The surface this binder covers has two sides. On one, two target helices offer a greasy strip of Met, Ile and Val, edged by acids and a lone base, with a short loop beside it. On the other, loops present Phe, Pro and Leu side chains among further acids. A binder here meets grease and negative charge together.

The target is 6-methylsalicylate decarboxylase from Bacillota, possibly one domain of it: MANIIKDMILGYKIDNMMKNYKGNKLQKIDMHVHYIPRAYRRLLEFEVEGEPDGFPTPEWDVESHLKMMEYLGITTTVLSLSSPHLNFGDPEVAKRVARQANEEGAEAVEKYPNKFGLIASLPLPNVKDSIEEINYAFDVLKADGIAFPTNTQGVYLGDPCLDPILEELNNRKAVVILHPNKPSSVPQNVNEELPIPAMEFLFDTTRTVTNMISKGTIRRFNNIKFVIPHAGAFLPILCDRLDAFFKKAYLLEGKEKIDVYGELKKLYYDIAGMCIPRQLETILEIADHSHLFYGSDYPYTLEVGCIMLAEELDKTYILTDELRQDIYYKNALKLFPRLVENSNINFS

The starting binder is an 86-residue minibinder built from three helices: GEEEFLDNLTENLRAFYYDQFYRPLGDKFDGEAFEELFNGVFNAMAEGIVAELREYRREHGLEVDDPEFQREVRKVVFKYHAMLYH

This is the structural model for those sequences.
Amino acid sequence: MANIIKDMILGYKIDNMMKNYKGNKLQKIDMHVHYIPRAYRRLLEFEVEGEPDGFPTPEWDVESHLKMMEYLGITTTVLSLSSPHLNFGDPEVAKRVARQANEEGAEAVEKYPNKFGLIASLPLPNVKDSIEEINYAFDVLKADGIAFPTNTQGVYLGDPCLDPILEELNNRKAVVILHPNKPSSVPQNVNEELPIPAMEFLFDTTRTVTNMISKGTIRRFNNIKFVIPHAGAFLPILCDRLDAFFKKAYLLEGKEKIDVYGELKKLYYDIAGMCIPRQLETILEIADHSHLFYGSDYPYTLEVGCIMLAEELDKTYILTDELRQDIYYKNALKLFPRLVENSNINFS
Amino acid sequence: GEEEFLDNLTENLRAFYYDQFYRPLGDKFDGEAFEELFNGVFNAMAEGIVAELREYRREHGLEVDDPEFQREVRKVVFKYHAMLYH
């Protein structure tokens, strides 16, 4: 049952496979990757009956992650929590677990500062507690950015109640990495055979960014660098329709003029997941190409899946060699100066 | 019966993993190391699927051809496959 899955994930045989991988191992910085700190694993075991989001929680530790990085040519990775994140209804528990998860992530960074960065979690949606954690994460732990789920307990990014949190992040010119969560409502008896990550994550990302555009979140907090996952989900396909609707609202209701295409071009994106050919082709049509990043989704995607996705990215004619290199690591270096400094210390 | 259904499912899963992972990746690994990995990882996935389905059928008292059981088969298979492409 669940133990068989855990044994498979932790298998000694996966390590033997990775040692023998003959791929090109082109240099990468991983912008979409997760850790599973002990406090977070305990929280999931207590709060979730069965498997979170219908999917077993993988094993994770620093040493296994370093091996995966070496085998795939990943020189640096920025650690964040995945769905379902850390608030299950008790704000004191969320506050405590956010602190503990961030401290454990900071320990990994301190031990291997040229290999890891920390994208700190917040006890959302609580404003006071989240601002306290932002201050601690940046000023004490020296975090590289902030992780922000699409929704927490049904409160979506873009909701005005979160504006004080975003104002603090804006004042710090923070990198904010968005990650999908289970939508606040999922239709019953529709696609119930699919695990939540298969489809609903991309819906919730699309819903959330549309809300941010509508609420002016991106424009009002324009010093924040928002990183949108999974090649922008459905936004590249949806953008013409959204533009038409927002133009109509402006003309008929006197609402603020919204430049949907400009908003989307300002954003940053990882290309984690099965993005070839359609998502990759479409995100390239709307994004600033200097705002695109590699993402593995390790450890939720097994190493063999990470290899398959990297081989597809290496081979695709959608990318020129220059653009591939930009996506693989050069774009991320512009976002995280600290990682450049550490990398130069240890390599030449 | 149950054993015939689960044996056929196991063979179909192994054929799928062979076609989708073993063949495309075979030239990127030492053949002995890759064969050992394939047998370890993908056989464990198939065994995990089968074990969960046996438990579900035992707990719910379902016949193999019951639509509820067949829906569970698809659900469990999709879950395991998502571990490859999460």

On the target's helical side, the acids are Glu311 and Glu312, the base is Lys315, and the neighboring loop runs from Tyr21 to Gly23. On the other side, Phe55, Pro56, Pro195 and Leu302 sit among Glu51, Glu192 and Glu193.

Every structure here is a computed model, and every statement about binding is a computer's prediction, not a measurement. Each round changes the working design, meaning the best one so far, and a mutation is carried forward only if its round is predicted to improve on that design.

## Round 1: Lys28 to Leu, Lys75 to Met

Problem: Lys28 lies in the binder's loop after helix 1, and Lys75 lies in helix 3. Does changing Lys28 to Leu and Lys75 to Met sacrifice binding strength?

Solution: Yes, predicted strength is sacrificed, and heavily. In the working design, Lys28 packs against the target's Tyr21 and Glu311, forms a salt bridge with Glu311 and pairs backbone to backbone with Lys22. Lys75 rests on Glu193. The variant has no reliable modelled pose, so its new contacts are unknown. A likely reason is that both mutations remove a positive charge facing a target acid. The working design stays as it was.

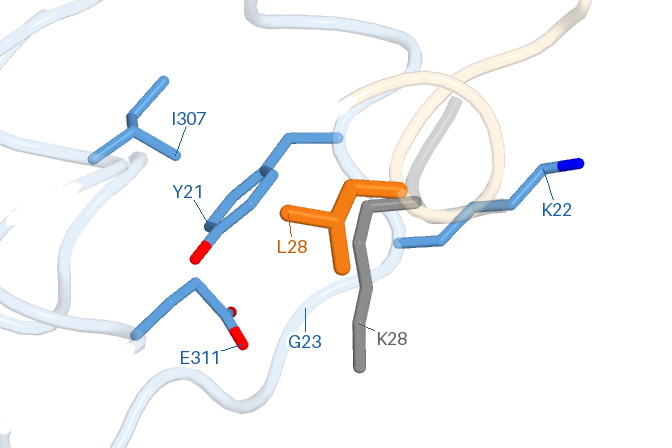
Lys28 to Leu, with the target's Tyr21, Lys22, Gly23, Ile307 and Glu311; the old side chain is gray, the new one orange and the target's residues blue. Only one of the repeated predictions is pictured each time, with dashes for its possible hydrogen bonds; the discussion ignores those that don't recur across predictions.

## Round 2: Phe29 to Met, Gly48 to Lys, Tyr85 to Phe

Problem: Phe29 is in the same loop as Lys28, Gly48 is in helix 2, and Tyr85 is near the binder's C-terminal end. Would you be so kind as to tell me whether this triple variant binds the target more tightly or more loosely than the working design does?

Solution: More tightly, by prediction. Phe29 packs on Met17, Asn20 and Tyr21, whereas Met29 only grazes that area. Lys48 gains a contact with Ile4. Tyr85 touches Met274 alone, while Phe85 also reaches Met308 and Leu309. Losing a polar hydroxyl among greasy residues may help at position 85, but the three mutations are not separated. All three are carried forward.

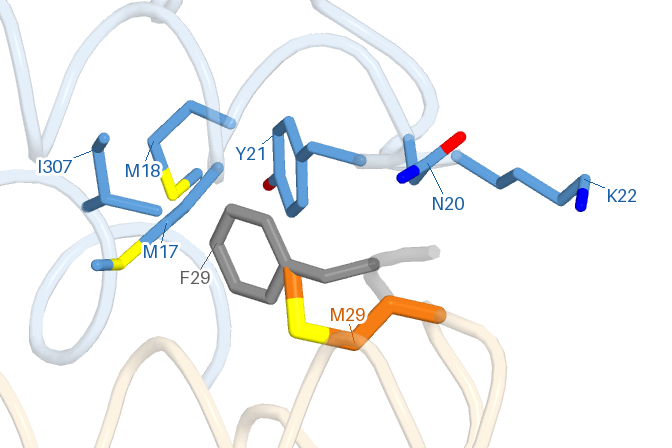
Phe29 to Met, with the target's Met17, Met18, Asn20, Tyr21, Lys22 and Ile307.

## Round 3: Pro24 to Arg, Arg71 to Phe

Problem: Pro24 sits in helix 1 and Arg71 in helix 3. Could you be kind and say whether, after both mutations, the binder attaches to the target better than before?

Solution: Yes, it is predicted to attach better. Pro24 packs on Met308 and Glu311, with a backbone hydrogen bond to Lys315. Arg24 keeps Met308, gives up that hydrogen bond and forms a salt bridge with Glu312. Arg71 packs on Glu193, and Phe71 spreads over Glu192 as well. The new salt bridge is a plausible source of the gain, though the two mutations came together. His86 loses some contacts, evidently at a tolerable cost. Both mutations are carried forward.

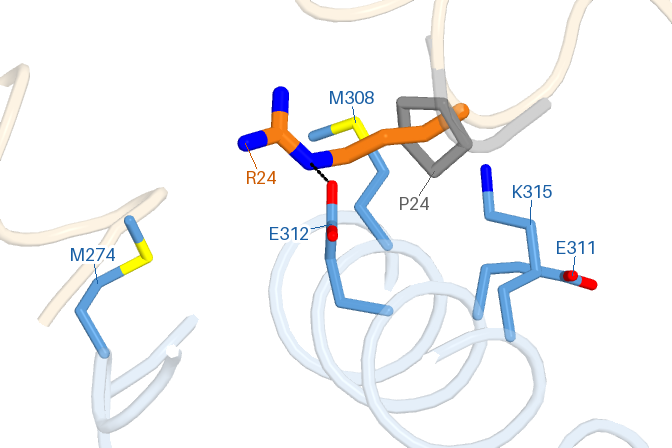
Pro24 to Arg, with the target's Met274, Met308, Glu311, Glu312 and Lys315.

## Round 4: Lys28 to Ser, Ala44 to His

Problem: Lys28 returns, this time with Ala44 of helix 2. Would Lys28 to Ser and Ala44 to His make the binder better?

Solution: Probably not; predicted binding looks about unchanged. Ser28 loses the salt bridge but hydrogen-bonds to Glu311, still packs on Tyr21 and keeps the backbone pairing with Lys22. Ala44 has no steady contact, while the His44 side chain hydrogen-bonds to the backbone of Ile9. Ser28's remaining polar link to Glu311 may soften the loss of charge. The working design stays as it was.

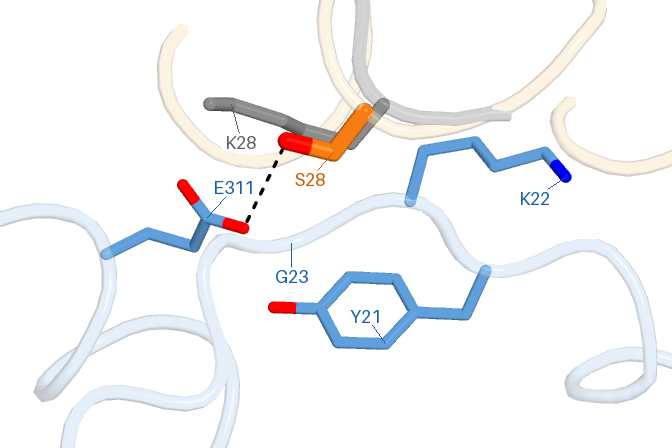
Lys28 to Ser, with the target's Tyr21, Lys22, Gly23 and Glu311.

## Round 5: Leu25 to Gln, Phe71 to Asn, Lys79 to Tyr

Problem: Leu25 is in helix 1; Phe71 and Lys79 are in helix 3. Choose one label for this triple mutation: beneficial, detrimental, or neutral.

Solution: Detrimental, and strongly so, by prediction. Leu25 packs on Met308, Phe71 covers Glu192 and Glu193, and Lys79 packs on Glu51 and Pro56 while forming a salt bridge with Glu51. The variant's pose is too uncertain to show what replaces these. One inference is that the binder loses grease facing Met308 and charge facing Glu51 at once. None of the three is kept.

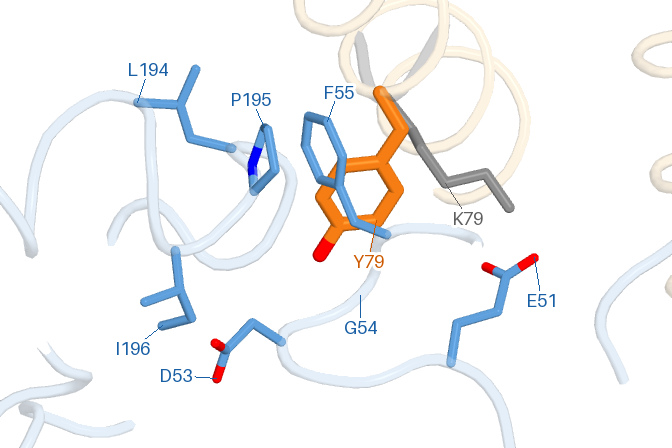
Lys79 to Tyr, laid onto the earlier design's pose, with the target's Glu51, Asp53, Gly54, Phe55, Leu194, Pro195 and Ile196.

## Round 6: Arg24 to Val, Lys75 to Ile

Problem: Arg24 is in helix 1 and Lys75 in helix 3. Does swapping them for Val and Ile sacrifice binding strength?

Solution: Yes, a large share of the predicted strength is sacrificed. Val24 still packs on Met308, touches Glu311 and makes a backbone hydrogen bond to Lys315, but Arg24's salt bridge with Glu312 is gone. Ile75 still packs on Glu193, as Lys75 does. Contact is largely kept while positive charge disappears beside acids, which may be what hurts. The working design keeps Arg24 and Lys75.

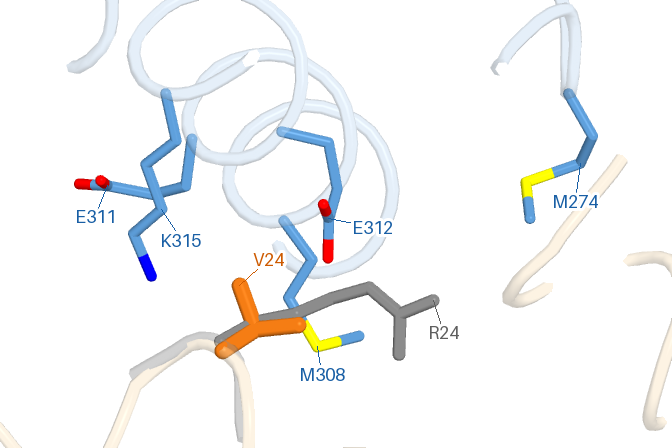
Arg24 to Val, with the target's Met274, Met308, Glu311, Glu312 and Lys315.

## Round 7: Lys28 to Met, Ala82 to Arg

Problem: Ala82 lies in helix 3, near the end of the binder. Would you be so kind as to tell me whether the variant with Lys28 to Met and Ala82 to Arg binds more tightly or more loosely than the working design does?

Solution: Far more loosely, the model predicts. Met28 packs on Tyr21, Gly23 and Glu311 and keeps the backbone pairing with Lys22, yet has no salt bridge. Arg82 still packs on Phe55, as Ala82 does. Met offers Glu311 no charged partner, a likely part of the problem, but Arg82 may share the blame. Neither mutation is kept.

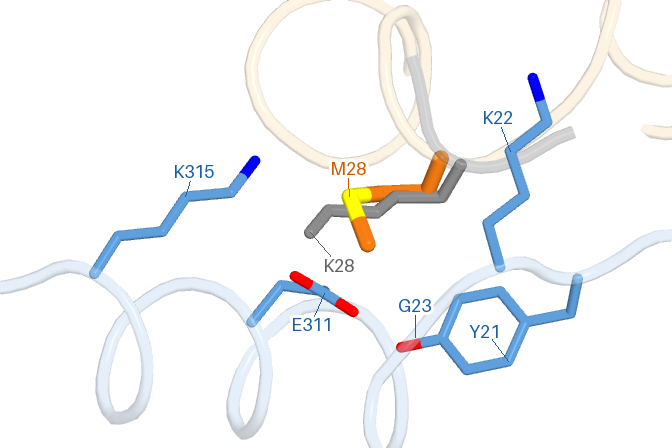
Lys28 to Met, with the target's Tyr21, Lys22, Gly23, Glu311 and Lys315.

## Round 8: Lys48 to Gly, Arg74 to Asn

Problem: Lys48 is in helix 2 and Arg74 in helix 3. Could you be kind and say whether, after these mutations, the binder attaches to the target better than before?

Solution: Yes, better, according to the prediction. Position 48 has no steady target contact before or after. Arg74 hardly meets Glu193 in the working design, while Asn74 packs on it. Elsewhere, Phe85 gains Leu309, and His86 gains Phe55 and Tyr300. The smaller polar Asn may simply settle better against Glu193, though the pair is not separated. Both mutations are carried forward, so position 48 is Gly again.

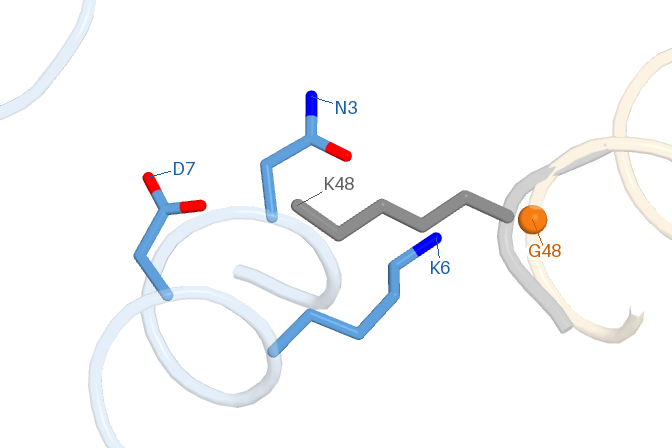
Lys48 to Gly, with the target's Asn3, Lys6 and Asp7.

## Round 9: Leu37 to Phe, Ala46 to Ile, Phe71 to Arg

Problem: Leu37 and Ala46 are in helix 2, and position 71 would return to its original Arg. Would these three mutations make the binder better?

Solution: Probably not; predicted binding looks worse. Leu37 packs on Ile14, Met17 and Val304, and Phe37 loses Ile14. Position 46 touches nothing steadily either way. Arg71 keeps Glu193 but loses Glu192. Phe85 and His86 also lose contacts. The bulkier Phe37 may suit its greasy surroundings less well, but the round cannot single it out. The working design stays as it was.

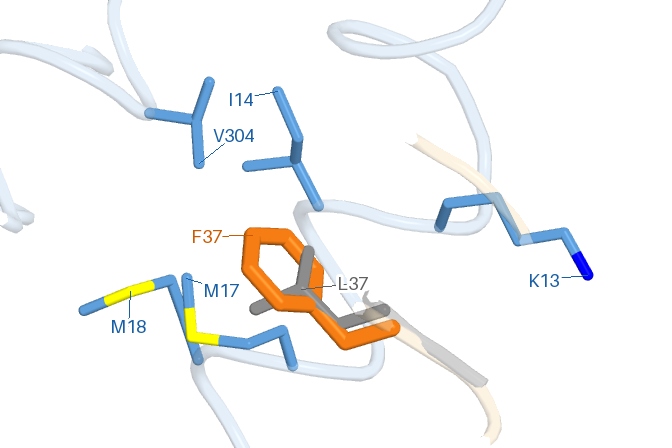
Leu37 to Phe, with the target's Lys13, Ile14, Met17, Met18 and Val304.

## Round 10: Arg23 to His, Glu36 to Asp, Lys79 to Trp

Problem: Arg23 is in helix 1, Glu36 in helix 2 and Lys79 in helix 3. Choose one label for the three together: beneficial, detrimental, or neutral.

Solution: Detrimental, with a large predicted loss. Arg23 has a salt bridge with Glu312 and a backbone hydrogen bond to Lys315; His23 keeps only a hydrogen bond to Lys315. Asp36 mostly loses Glu36's packing on Met17. Trp79 touches more residues than Lys79, namely Lys6, Glu51, Phe55 and Pro56, but has no salt bridge with Glu51. Two lost salt bridges may outweigh the added aromatic surface. None of the three is kept.

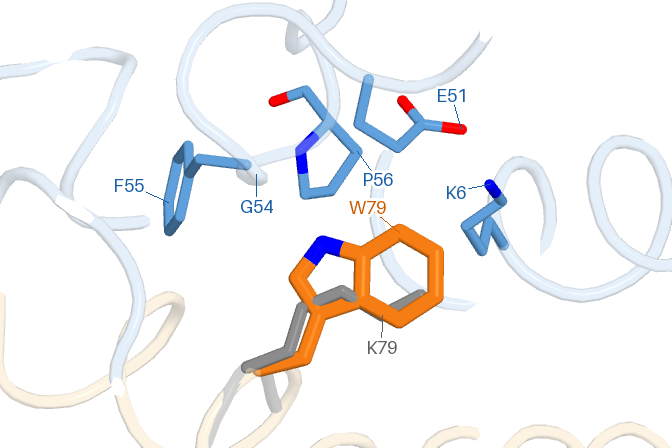
Lys79 to Trp, with the target's Lys6, Glu51, Gly54, Phe55 and Pro56.

## Round 11: Arg23 to Lys, Leu25 to Gln, Ala82 to Thr

Problem: Two of these positions are in helix 1 and one is in helix 3. Does the triple mutation sacrifice binding strength?

Solution: Yes, much of the predicted strength is sacrificed. In the working design Arg23 holds Glu312 and Lys315, Leu25 packs on Met308, and Ala82 packs on Phe55. No trustworthy pose emerges for the variant. Because Lys23 keeps the positive charge, polar Gln25 facing Met308 is a reasonable suspect, but not a proven one. The working design stays as it was.

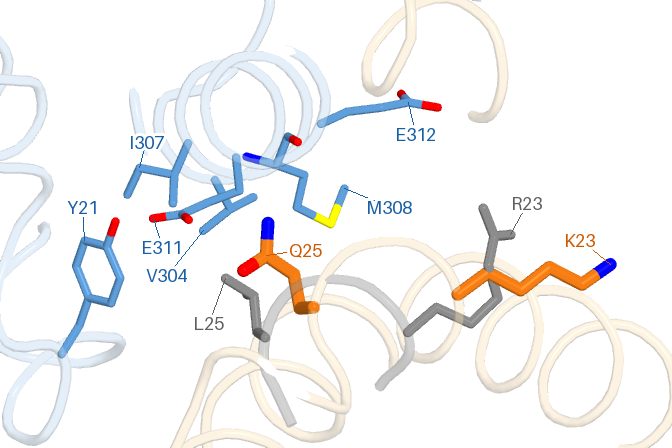
Leu25 to Gln and Arg23 to Lys, with the target's Tyr21, Val304, Ile307, Met308, Glu311 and Glu312.

## Round 12: Lys28 to Gln, Leu37 to Pro

Problem: One mutation is in the loop, the other within helix 2. Would you be so kind as to tell me whether this variant binds more tightly or more loosely than the working design does?

Solution: More loosely, unfortunately, in the prediction. Gln28 packs on Tyr21, Gly23 and Glu311 and keeps the backbone pairing, but loses the salt bridge. Pro37 keeps Met17 and loses Ile14 and Val304. Pro generally suits the middle of a helix poorly, which may add to the harm. Neither mutation is kept.

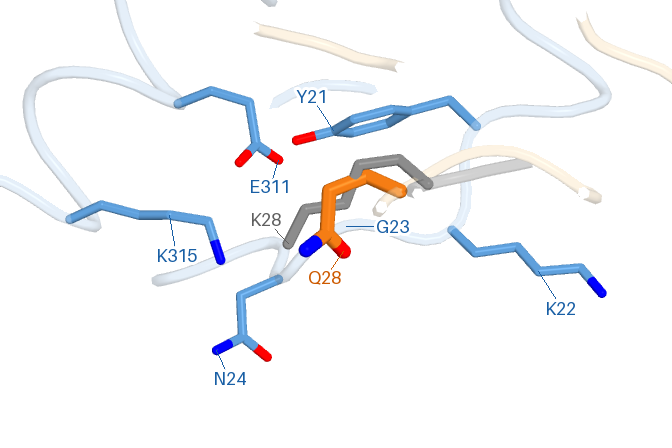
Lys28 to Gln, with the target's Tyr21, Lys22, Gly23, Asn24, Glu311 and Lys315.

## Round 13: Leu25 to Phe, Ala82 to Leu

Problem: Both mutations enlarge a greasy side chain, one in helix 1 and one in helix 3. Could you be kind and say whether the binder then attaches to the target better than before?

Solution: No, it is predicted to attach less well. Yet Phe25 packs on Met18, Tyr21, Val304, Ile307 and Met308, where Leu25 has only Met308, and Leu82 adds Pro195 and Ala198 to Phe55. His86 loses Tyr300 and its backbone hydrogen bond to Thr301. On balance the contacts do not explain the result. Leu25 and Ala82 remain.

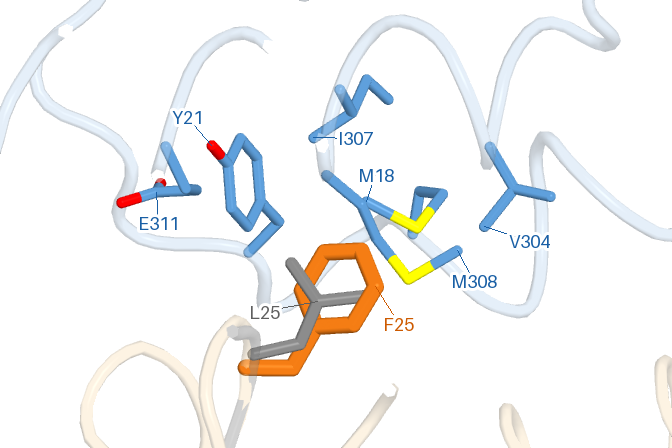
Leu25 to Phe, with the target's Met18, Tyr21, Val304, Ile307, Met308 and Glu311.

## Round 14: Arg24 to Ser, Lys28 to Leu

Problem: Both positions face the target's acidic helix edge. Would these mutations make the binder better?

Solution: Probably not; it looks worse in the prediction. Ser24 keeps Met308 but loses Glu312 and its salt bridge. Leu28 packs on Tyr21, Gly23 and Glu311 and keeps the backbone pairing, without the salt bridge to Glu311. Losing two charge pairs is the likely reason. The working design keeps Arg24 and Lys28.

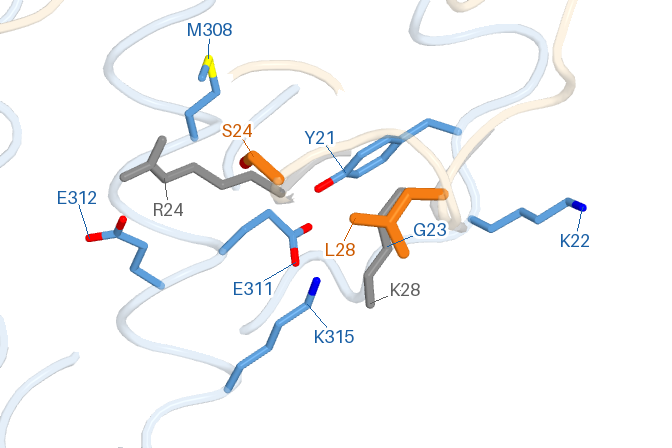
Lys28 to Leu and Arg24 to Ser, with the target's Tyr21, Lys22, Gly23, Met308, Glu311, Glu312 and Lys315.

## Round 15: Lys28 to Phe, Met83 to Arg

Problem: Met83 is in helix 3, close to the C-terminal end, and Lys28 is in the loop. Choose one label for this pair: beneficial, detrimental, or neutral.

Solution: Detrimental, and by a wide predicted margin. Phe28 packs on Tyr21, Lys22, Gly23 and Glu311 but has no salt bridge. Arg83 keeps Phe55, Pro56 and the backbone pairing with Leu302, but loses Met83's packing on Leu302. A charged side chain in greasy surroundings, plus a lost charge pair at 28, may account for it. Neither mutation is kept.

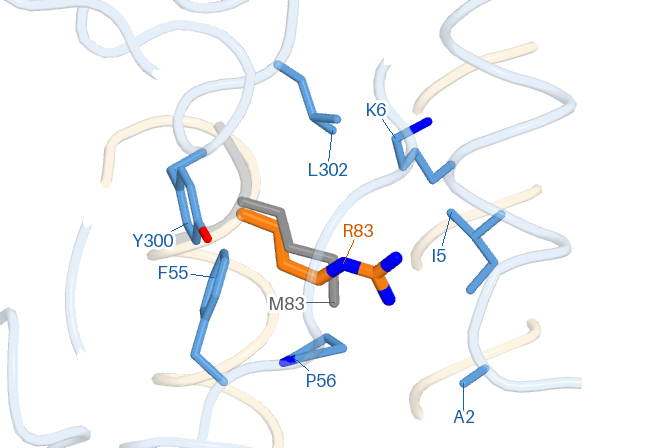
Met83 to Arg, with the target's Ala2, Ile5, Lys6, Phe55, Pro56, Tyr300 and Leu302.

## Round 16: Lys28 to Gly, Phe85 to Leu

Problem: Both mutations trim a side chain in a loop. Do they sacrifice binding strength?

Solution: Yes, some predicted strength is sacrificed. Gly28 merely brushes Gly23, losing the salt bridge, the packing and the backbone pairing. Leu85 still packs on Met274, Met308 and Leu309, just as Phe85 does. The losses at position 28 look the likelier cause, although the pair is not separated. The working design stays as it was.

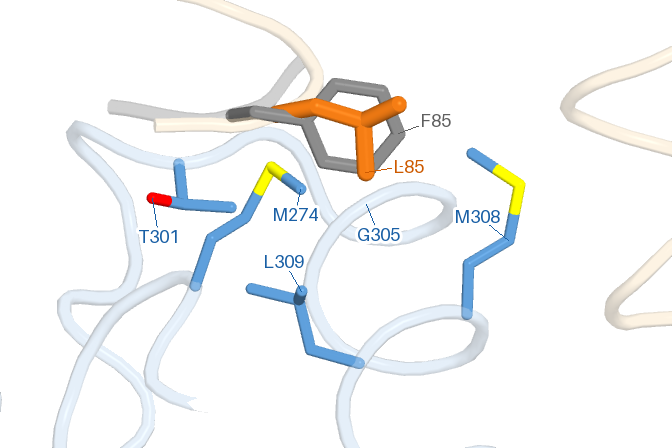
Phe85 to Leu, with the target's Met274, Thr301, Gly305, Met308 and Leu309.

## What this target wants from a binder

The best design overall is the one that emerged from round 8. It differs from the start by Pro24 to Arg, Phe29 to Met, Arg71 to Phe, Arg74 to Asn and Tyr85 to Phe, and is predicted to bind far better: GEEEFLDNLTENLRAFYYDQFYRRLGDKMDGEAFEELFNGVFNAMAEGIVAELREYRREHGLEVDDPEFQFEVNKVVFKYHAMLFH

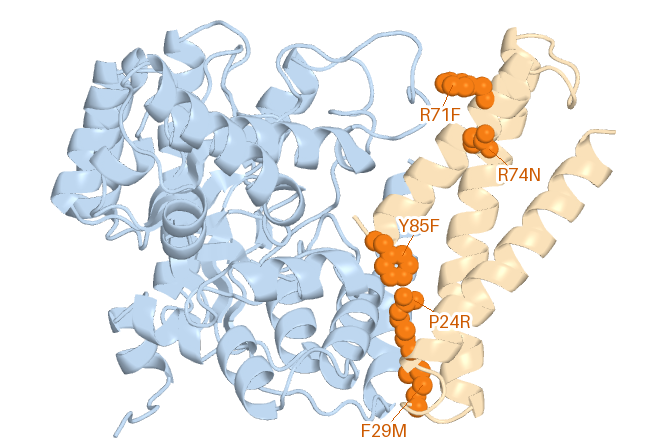
The whole final complex, with the target pale blue, the binder pale orange and the side chains that differ from the start shown as orange spheres.

The predictions favor positive charge where the binder meets the target's acids. Arg23 and Arg24 pair with Glu312, Lys28 with Glu311 and Lys79 with Glu51. At position 28, Leu, Met, Phe, Gln and Gly all appear in losing rounds, and only Ser, which keeps a hydrogen bond to Glu311, appears in one that holds level. Charge is not a rule everywhere, though: near Glu192 and Glu193, the improving rounds brought in Phe71 and Asn74, while Lys75 was best left alone.

They also favor grease of moderate size against the target's greasy patches: Leu25 on Met308, Leu37 on Ile14, Met17 and Val304, Met83 on Phe55, Pro56 and Leu302, and Phe85 on Met274, Met308 and Leu309. Small Ala82 against Phe55 outlasted Arg, Thr and Leu.

What to avoid, on this evidence, is trading a salt bridge for extra packing, putting Gln at position 25, or assuming that more contacts mean a stronger predicted hold on the target. Since every round combined mutations, these are leanings for each position, not isolated effects.